# Reshaping a minibinder against a RidA family protein

The surface this binder covers is mostly loop. It takes in the target's extended N-terminal segment, a glycine-rich turn, a nearby hydrophobic patch and one face of a helix, so it offers exposed backbone as well as nonpolar side chains. The target is a RidA family protein from Alphaproteobacteria, and the binder is a helical miniprotein of 79 residues.

Target sequence: MVDFSTIPLTPARRSDNLVHISGQLGFVGPGRLIEGGIAAQTRQTLENIRTILRKAGGDLGDVVKTTVWLTDKSNFSPFNEAYAAVFDGCELPARSTVVTGLLIDGALVEIEALAHLPLAAPPSLPAGSDDPAA

Starting binder: SYLQEKLRSLADQFVENHVANPIANMRYIQIVKLRKKASDKTLKEAISILEKYLPNADDEDVSKEALREALQVMIKAAQ

Predicted complex (target, then binder):
């Protein structure tokens, strides 16, 4: 039996200007994947990524790389259509897309993301904040 | 049963505001599955754990730990 009590991960981790986002699924509630098949799961998965990014002060436009896992090759075209619609108006991230099994029953897609989200610059030391020329 | 539904309802409160946390959802799913065959003793123990953490369920780290402890009890009892 897989023991999920021992799985060591965090939903997001920042390293300098990069935010690494753990693989997301189309959850809309406790243990409940959104209904509506691959297109709905794709949209919800990306919305869950957006939620994480907004907590860090960013949005989907800050994503520079995605990795996409699909459970079935026949889902690629409708997945891709939904994915493209969500990223409409954004610079597109680099992407890998592959077919594999997923750990959650009923999951059709899982997406992890890497975002470039510069920290707010630390306040400059005032170069002569008391400078008489200012 | 009453205990099975109480456990599920408590577990809901630890995940409903953290749907973008995959480990919380994975632990929730496993708790819900295991509760169907868990003894009343095991159910009461898991409930007691979740009740201890409940005041801070909005904290993502607290929710992750609460679900971990409750799940660990249920897995050990199922082995």
């Amino acid at each position: 039996m897989v023991d999920f009590s021992t799985i060591p991960l965090t939903p997001a981790r920042r390293s300098d200007n990069l935010v690494h986002i753990s693989g997301q699924l189309g959850f809309v509630g406790p243990g409940r994947l959104i209904e509506g098949g691959i297109a709905a799961q794709t949209r919800q998965t990306l919305e869950n990524i957006r939620t994480i990014l907004r907590k860090a002060g960013g949005d989907l436009g800050d994503v520079v790389k995605t990795t996409v896992w699909l459970t079935d090759k026949s889902n690629f075209s409708p997945f891709n259509e939904a994915y493209a619609a969500v990223f409409d108006g954004c610079e597109l991230p680099a992407r890998s897309t592959v077919v594999t099994g997923l750990l959650i029953d009923g999951a059709l897609v899982e997406i992890e993301a890497l975002a470039h989200l510069p920290l707010a610059a630390p306040p400059s030391l005032p170069a002569g904040s008391d400078d008489p020329a200012a | 049963s009453y205990l099975q539904e109480k456990l599920r309802s408590l577990a809901d409160q630890f995940v409903e505001n953290h749907v973008a946390n995959p480990i919380a959802n994975m632990r929730y799913i496993q708790i819900v599955k295991l509760r169907k065959k868990a003894s009343d003793k095991t159910l009461k123990e898991a409930i007691s754990i979740l009740e201890k953490y409940l005041p801070n369920a909005d904290d993502e780290d607290v929710s992750k730990e609460a679900l971990r402890e409750a799940l660990q009890v249920m897995i050990k009892a199922a082995q």

All structures and binding effects here are computed, not measured, and may be mistaken. Each mutant is made from the running best and compared with it, and its changes carry forward only if it takes over that role.

## K64->Q

K64->Q is predicted to strengthen binding. The lysine, in binder helix 4, hydrogen-bonds to the backbone of target L9, whereas the glutamine makes no lasting contact. That bond is evidently dispensable, though the contacts do not explain the gain. This mutant becomes the running best.

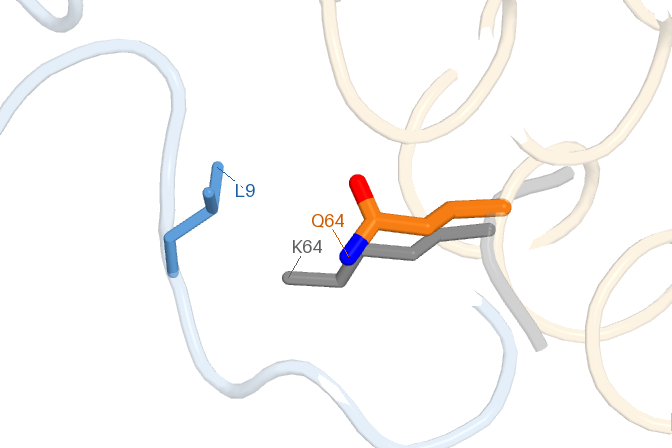
K64->Q near target L9, with the old side chain gray, the new one orange and target residues blue. In every panel, a dashed line is a polar contact in that particular model; only those that persist from model to model count as bonds in the text.

## L71->F

With L71->F, predicted binding is greatly reduced. The helix 4 leucine rests against target F4 and S5, and with phenylalanine the binder has no reliable placement. The rigid ring is probably too large for the space beside the target's N-terminal segment.

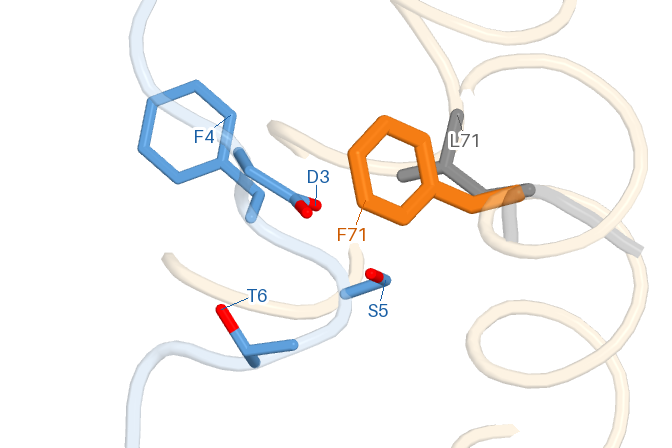
L71->F laid onto the earlier pose, beside target D3, F4, S5 and T6.

## P22->L + I29->F + L71->F

P22->L + I29->F + L71->F is predicted to be very damaging, and no convincing complex forms. In the running best, helix 2 sets P22 against target P11 and I29 against target F27, G31 and I104. Since L71->F alone has the same effect, we learn little about the other two changes.

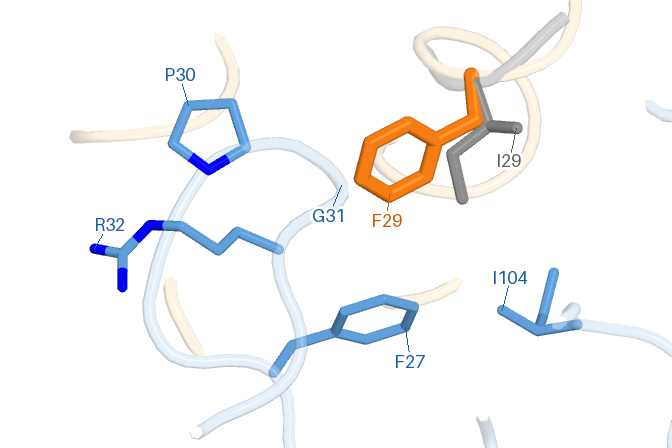
I29->F laid onto the earlier pose, among target F27, P30, G31, R32 and I104.

## D12->S + Y28->K + Q30->R

Together, D12->S + Y28->K + Q30->R are predicted to weaken binding sharply, leaving the pose uncertain. Binder D12 and Y28 both lie against target P30, with Y28 also covering G31, while Q30 hydrogen-bonds to the backbone of target V2 and F4. Losing either the aromatic face or the amide could be costly, but their effects cannot be separated.

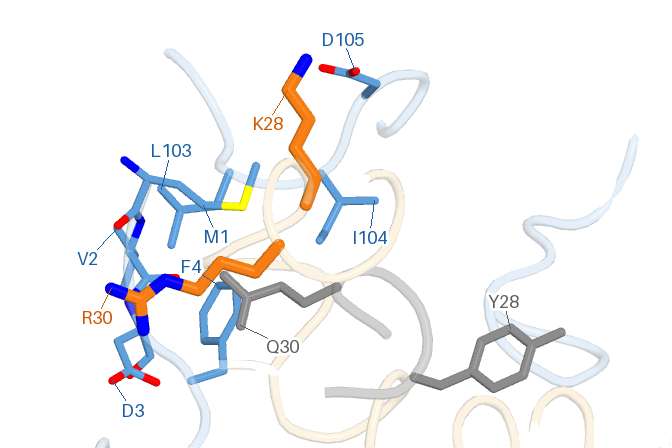
Q30->R and Y28->K laid onto the earlier pose, with target M1 to F4 and L103 to D105.

## Y28->H + K33->D + I75->V

Predicted binding falls steeply with Y28->H + K33->D + I75->V, and the model cannot place the binder reliably. Histidine offers a smaller ring to target P30 and G31, and valine has less reach toward target D3. Binder K33 only grazes target M1 and D105, but an aspartate there might repel D105. Any of these could contribute.

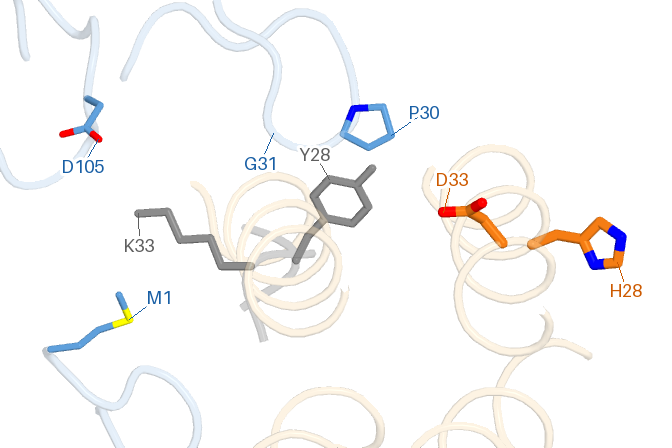
Y28->H and K33->D laid onto the earlier pose, near target M1, P30, G31 and D105.

## I75->L

I75->L is predicted to be tolerated, with no clear gain, so isoleucine stays. Both isomers lean from helix 4 onto target D3, suggesting that this contact is indifferent to where the side chain branches.

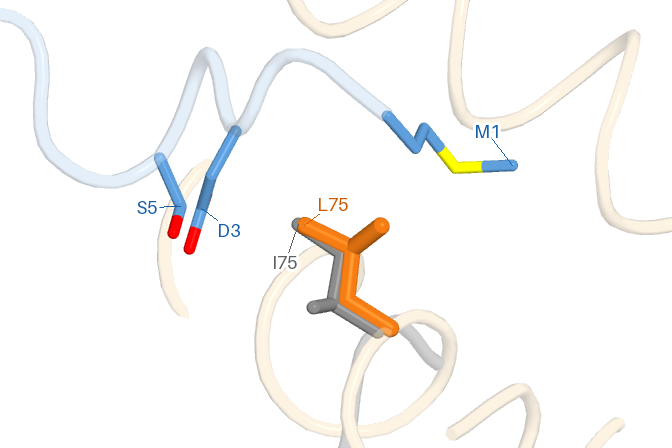
I75->L beside target M1, D3 and S5.

## R27->E

R27->E is predicted to be severely damaging. The helix 2 arginine lies along target F4 and S5 and hydrogen-bonds to their backbone; with glutamate, no dependable pose remains. A guanidinium can donate hydrogen bonds to backbone carbonyls, whereas a shorter, negative carboxylate cannot, which probably explains the loss.

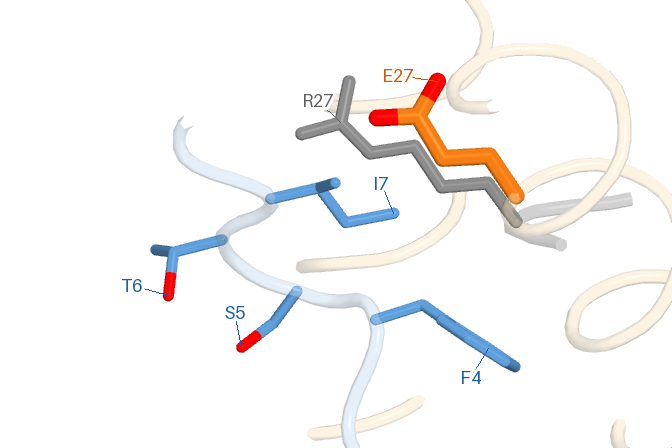
R27->E beside target F4, S5, T6 and I7.

## N25->Q + M26->L + S48->A

Predicted binding is improved by N25->Q + M26->L + S48->A. In helix 2, Q25 keeps the asparagine's contact with target F27 and its hydrogen bond to the G31 backbone, and adds one to the G29 backbone. L26 meets target F4 and I104 as methionine does, and binder I23 gains a contact with target T10. Position 48, in helix 3, stays clear of the target.

Glutamine's extra reach is an attractive explanation, but no change is tested alone. All three pass into the new running best.

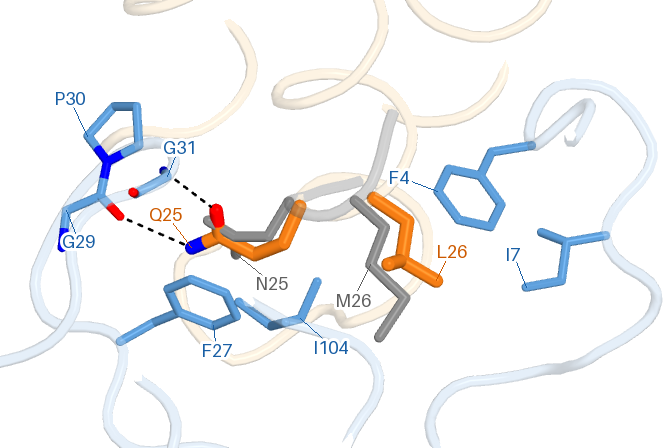
N25->Q and M26->L with target F4, I7, F27, G29, P30, G31 and I104.

## V15->I + L26->M + Q30->E

V15->I + L26->M + Q30->E is predicted to weaken binding. Binder I15 still touches target P30, although neighbouring E16 loses that contact and V19 picks up target F27. M26 keeps target F4 but not I104. E30 also stays against F4, yet loses the hydrogen bonds to the V2 and F4 backbone. The missing amide is a plausible cause, though the changes are not separated.

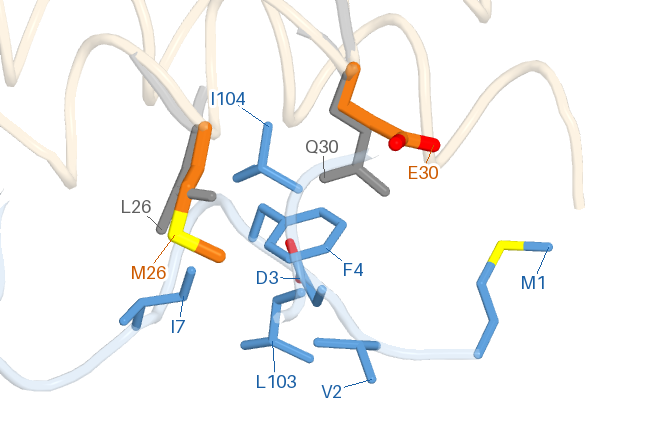
L26->M and Q30->E with target M1 to F4, I7, L103 and I104.

## P22->Q + R27->I + E60->N

For P22->Q + R27->I + E60->N, predicted binding is much reduced, and the docking becomes unreliable. The changes remove the proline against target P11, the arginine bonded to the target's F4 and S5 backbone, and a salt bridge from helix 4 to target K55. The earlier R27->E result makes the arginine a suspect, without clearing the others.

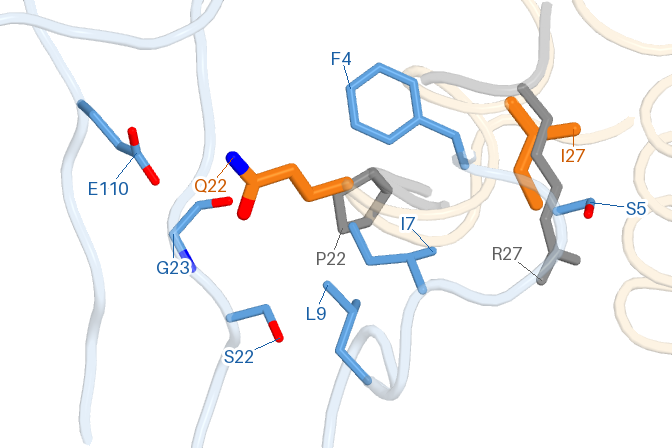
P22->Q and R27->I laid onto the earlier pose, near target F4, S5, I7, L9, S22, G23 and E110.

## Q25->E

Q25->E is predicted to weaken binding greatly. Glutamate keeps target F27 and the G31 backbone bond and adds a contact with P30, but the G29 bond disappears. Binder I23 also loses target T10, while V19 gains F27. The original asparagine manages without the G29 bond, so the larger problem is probably a negative charge, with no donor group, pressed against this turn.

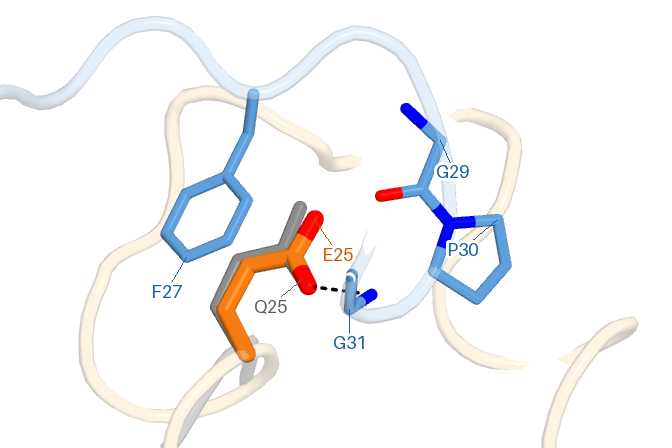
Q25->E beside target F27, G29, P30 and G31.

## P22->D

P22->D is predicted to be highly damaging, with no trustworthy pose. Proline sits at the start of binder helix 2, against target P11. Aspartate probably gives up both a nonpolar contact and the backbone restraint that helps position the preceding loop.

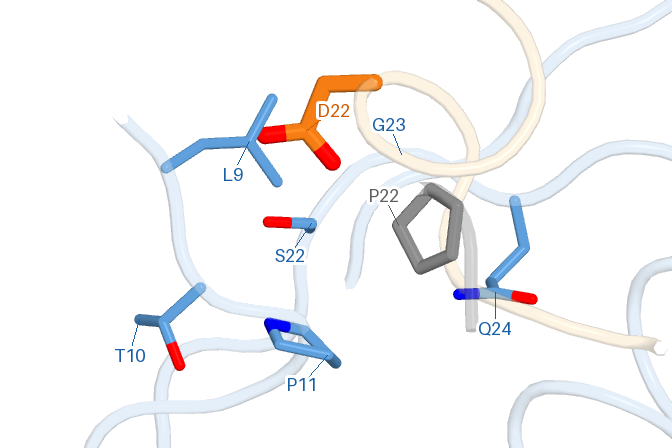
P22->D laid onto the earlier pose, near target L9 to P11 and S22 to Q24.

## L71->G

L71->G leaves predicted binding essentially unchanged, and leucine is retained. Glycine loses target F4 and only brushes S5. Taken with the phenylalanine result, this suggests that position 71 contributes little but has a strict limit on bulk.

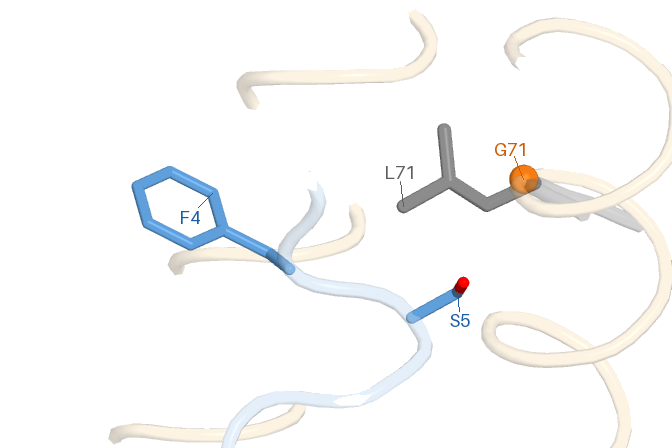
L71->G beside target F4 and S5.

## V15->Y

Predicted binding drops heavily with V15->Y, and the complex is no longer well defined. Valine in helix 1 fits against target P30, as isoleucine does in an earlier mutant. Tyrosine probably needs more room than this protruding turn allows.

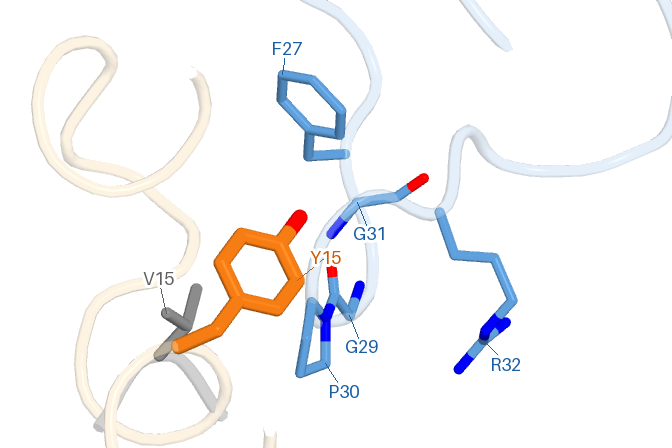
V15->Y laid onto the earlier pose, beside target F27 and G29 to R32.

## N21->R + E60->D + A78->L

N21->R + E60->D + A78->L is predicted to be strongly damaging. R21, in the binder loop, still touches target P11, but the shorter D60 only skims target K55 and loses the salt bridge. L78 loses alanine's faint contact with target M1.

Helix 2 contacts also shift: P22 loses target P11, I23 trades target T10 for I7, and R27 gains a bond to the I7 backbone. The lost salt bridge or this rearrangement could be responsible.

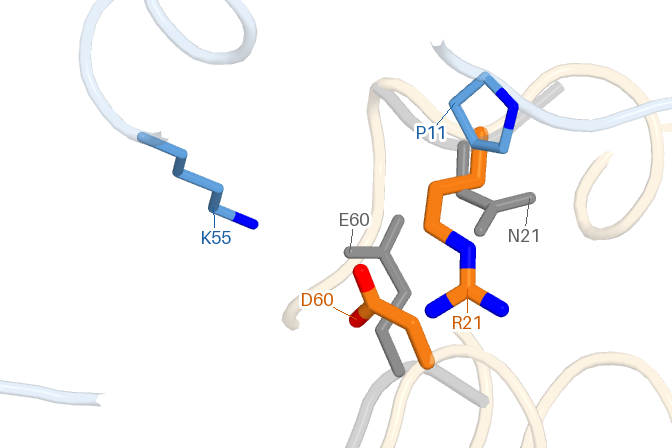
E60->D and N21->R with target P11 and K55.

## L34->V

L34->V is predicted to be tolerated but brings no advantage, so it is not kept. The shorter side chain in helix 2 scarcely reaches target M1, suggesting that this contact at the chain's tip matters little.

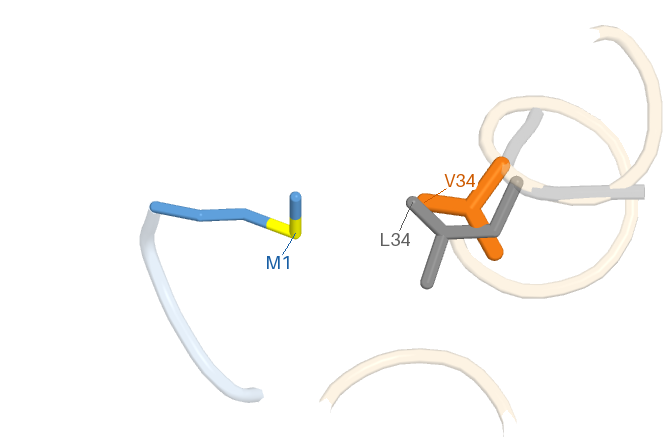
L34->V beside target M1.

## Q25->K

With Q25->K, predicted binding is drastically reduced, and the binder finds no settled position. Lysine replaces the amide bonded to the target's G29 and G31 backbone with a longer, positive side chain. Since both charges fare badly, the turn appears to prefer a neutral group that can donate and accept hydrogen bonds.

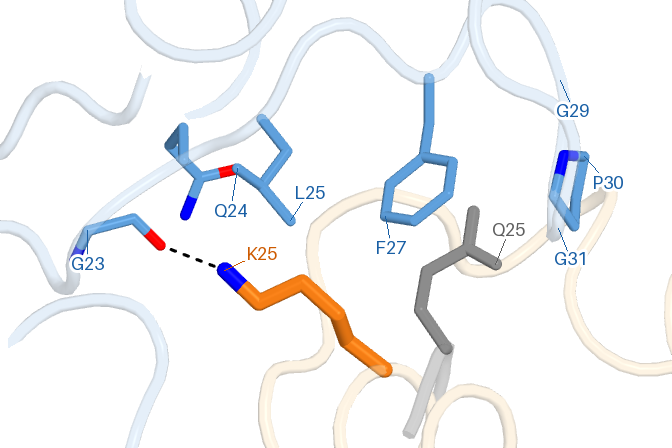
Q25->K laid onto the earlier pose, near target G23 to L25, F27 and G29 to G31.

## N21->Y + R27->E + I29->L

N21->Y + R27->E + I29->L is predicted to be very damaging and yields no credible pose. R27->E is already sufficient for that by itself. We therefore cannot judge tyrosine near target P11, or leucine where I29 meets target F27 and G31.

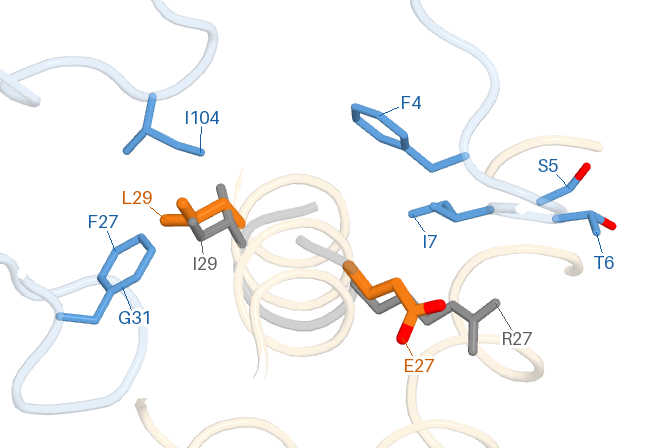
I29->L and R27->E laid onto the earlier pose, with target F4 to I7, F27, G31 and I104.

## F14->M

F14->M is predicted to be advantageous and becomes the running best. Neither side chain at this helix 1 position makes a sustained contact with the target, so the interface offers no direct explanation. An effect on the binder's own packing is possible.

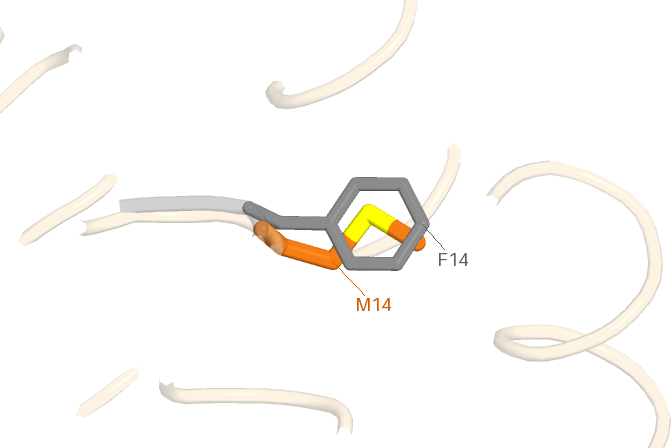
F14->M, with no target residue close enough to be drawn.

## The resulting design and what the target wants

The overall best carries F14->M + N25->Q + M26->L + S48->A + K64->Q. Its predicted binding is much better than the starting design's, and its interface is modelled with confidence.

Final binder: SYLQEKLRSLADQMVENHVANPIAQLRYIQIVKLRKKASDKTLKEAIAILEKYLPNADDEDVSQEALREALQVMIKAAQ

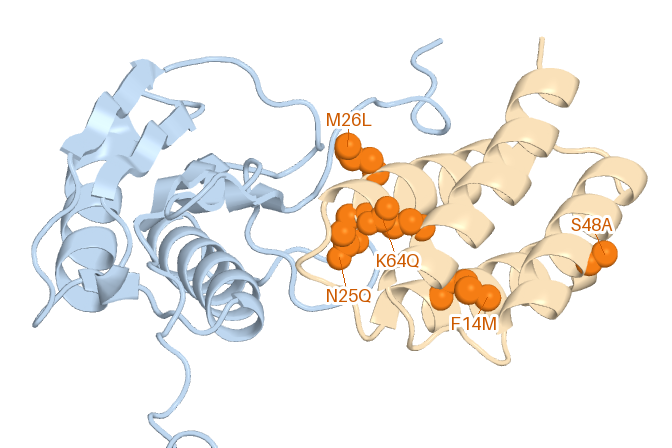
The final complex, with the target pale blue, the binder pale orange and the changed side chains as orange spheres.

The predictions favor a binder whose helix 2 hydrogen-bonds to exposed target backbone. That means arginine at 27 for target F4 and S5, a neutral amide at 25 for the G29 to G31 turn, and probably glutamine at 30 for V2 and F4.

Around these bonds, they favor close nonpolar contacts: binder P22 against target P11, and a compact aliphatic residue at 15 against target P30. Binder L26, Y28 and I29 cover target F4, I104, F27 and the turn, and E60 pairs with target K55, although these positions are only changed in combination. Binder A20 and I23 also sit in the interface but are untested.

Binder positions 34, 71 and 75 accept the smaller or similar side chains tried, and position 64 needs no target contact. The changes the predictions most clearly disfavor are aromatic bulk at 15 or 71, either charge at 25, and an acidic residue at 22 or 27.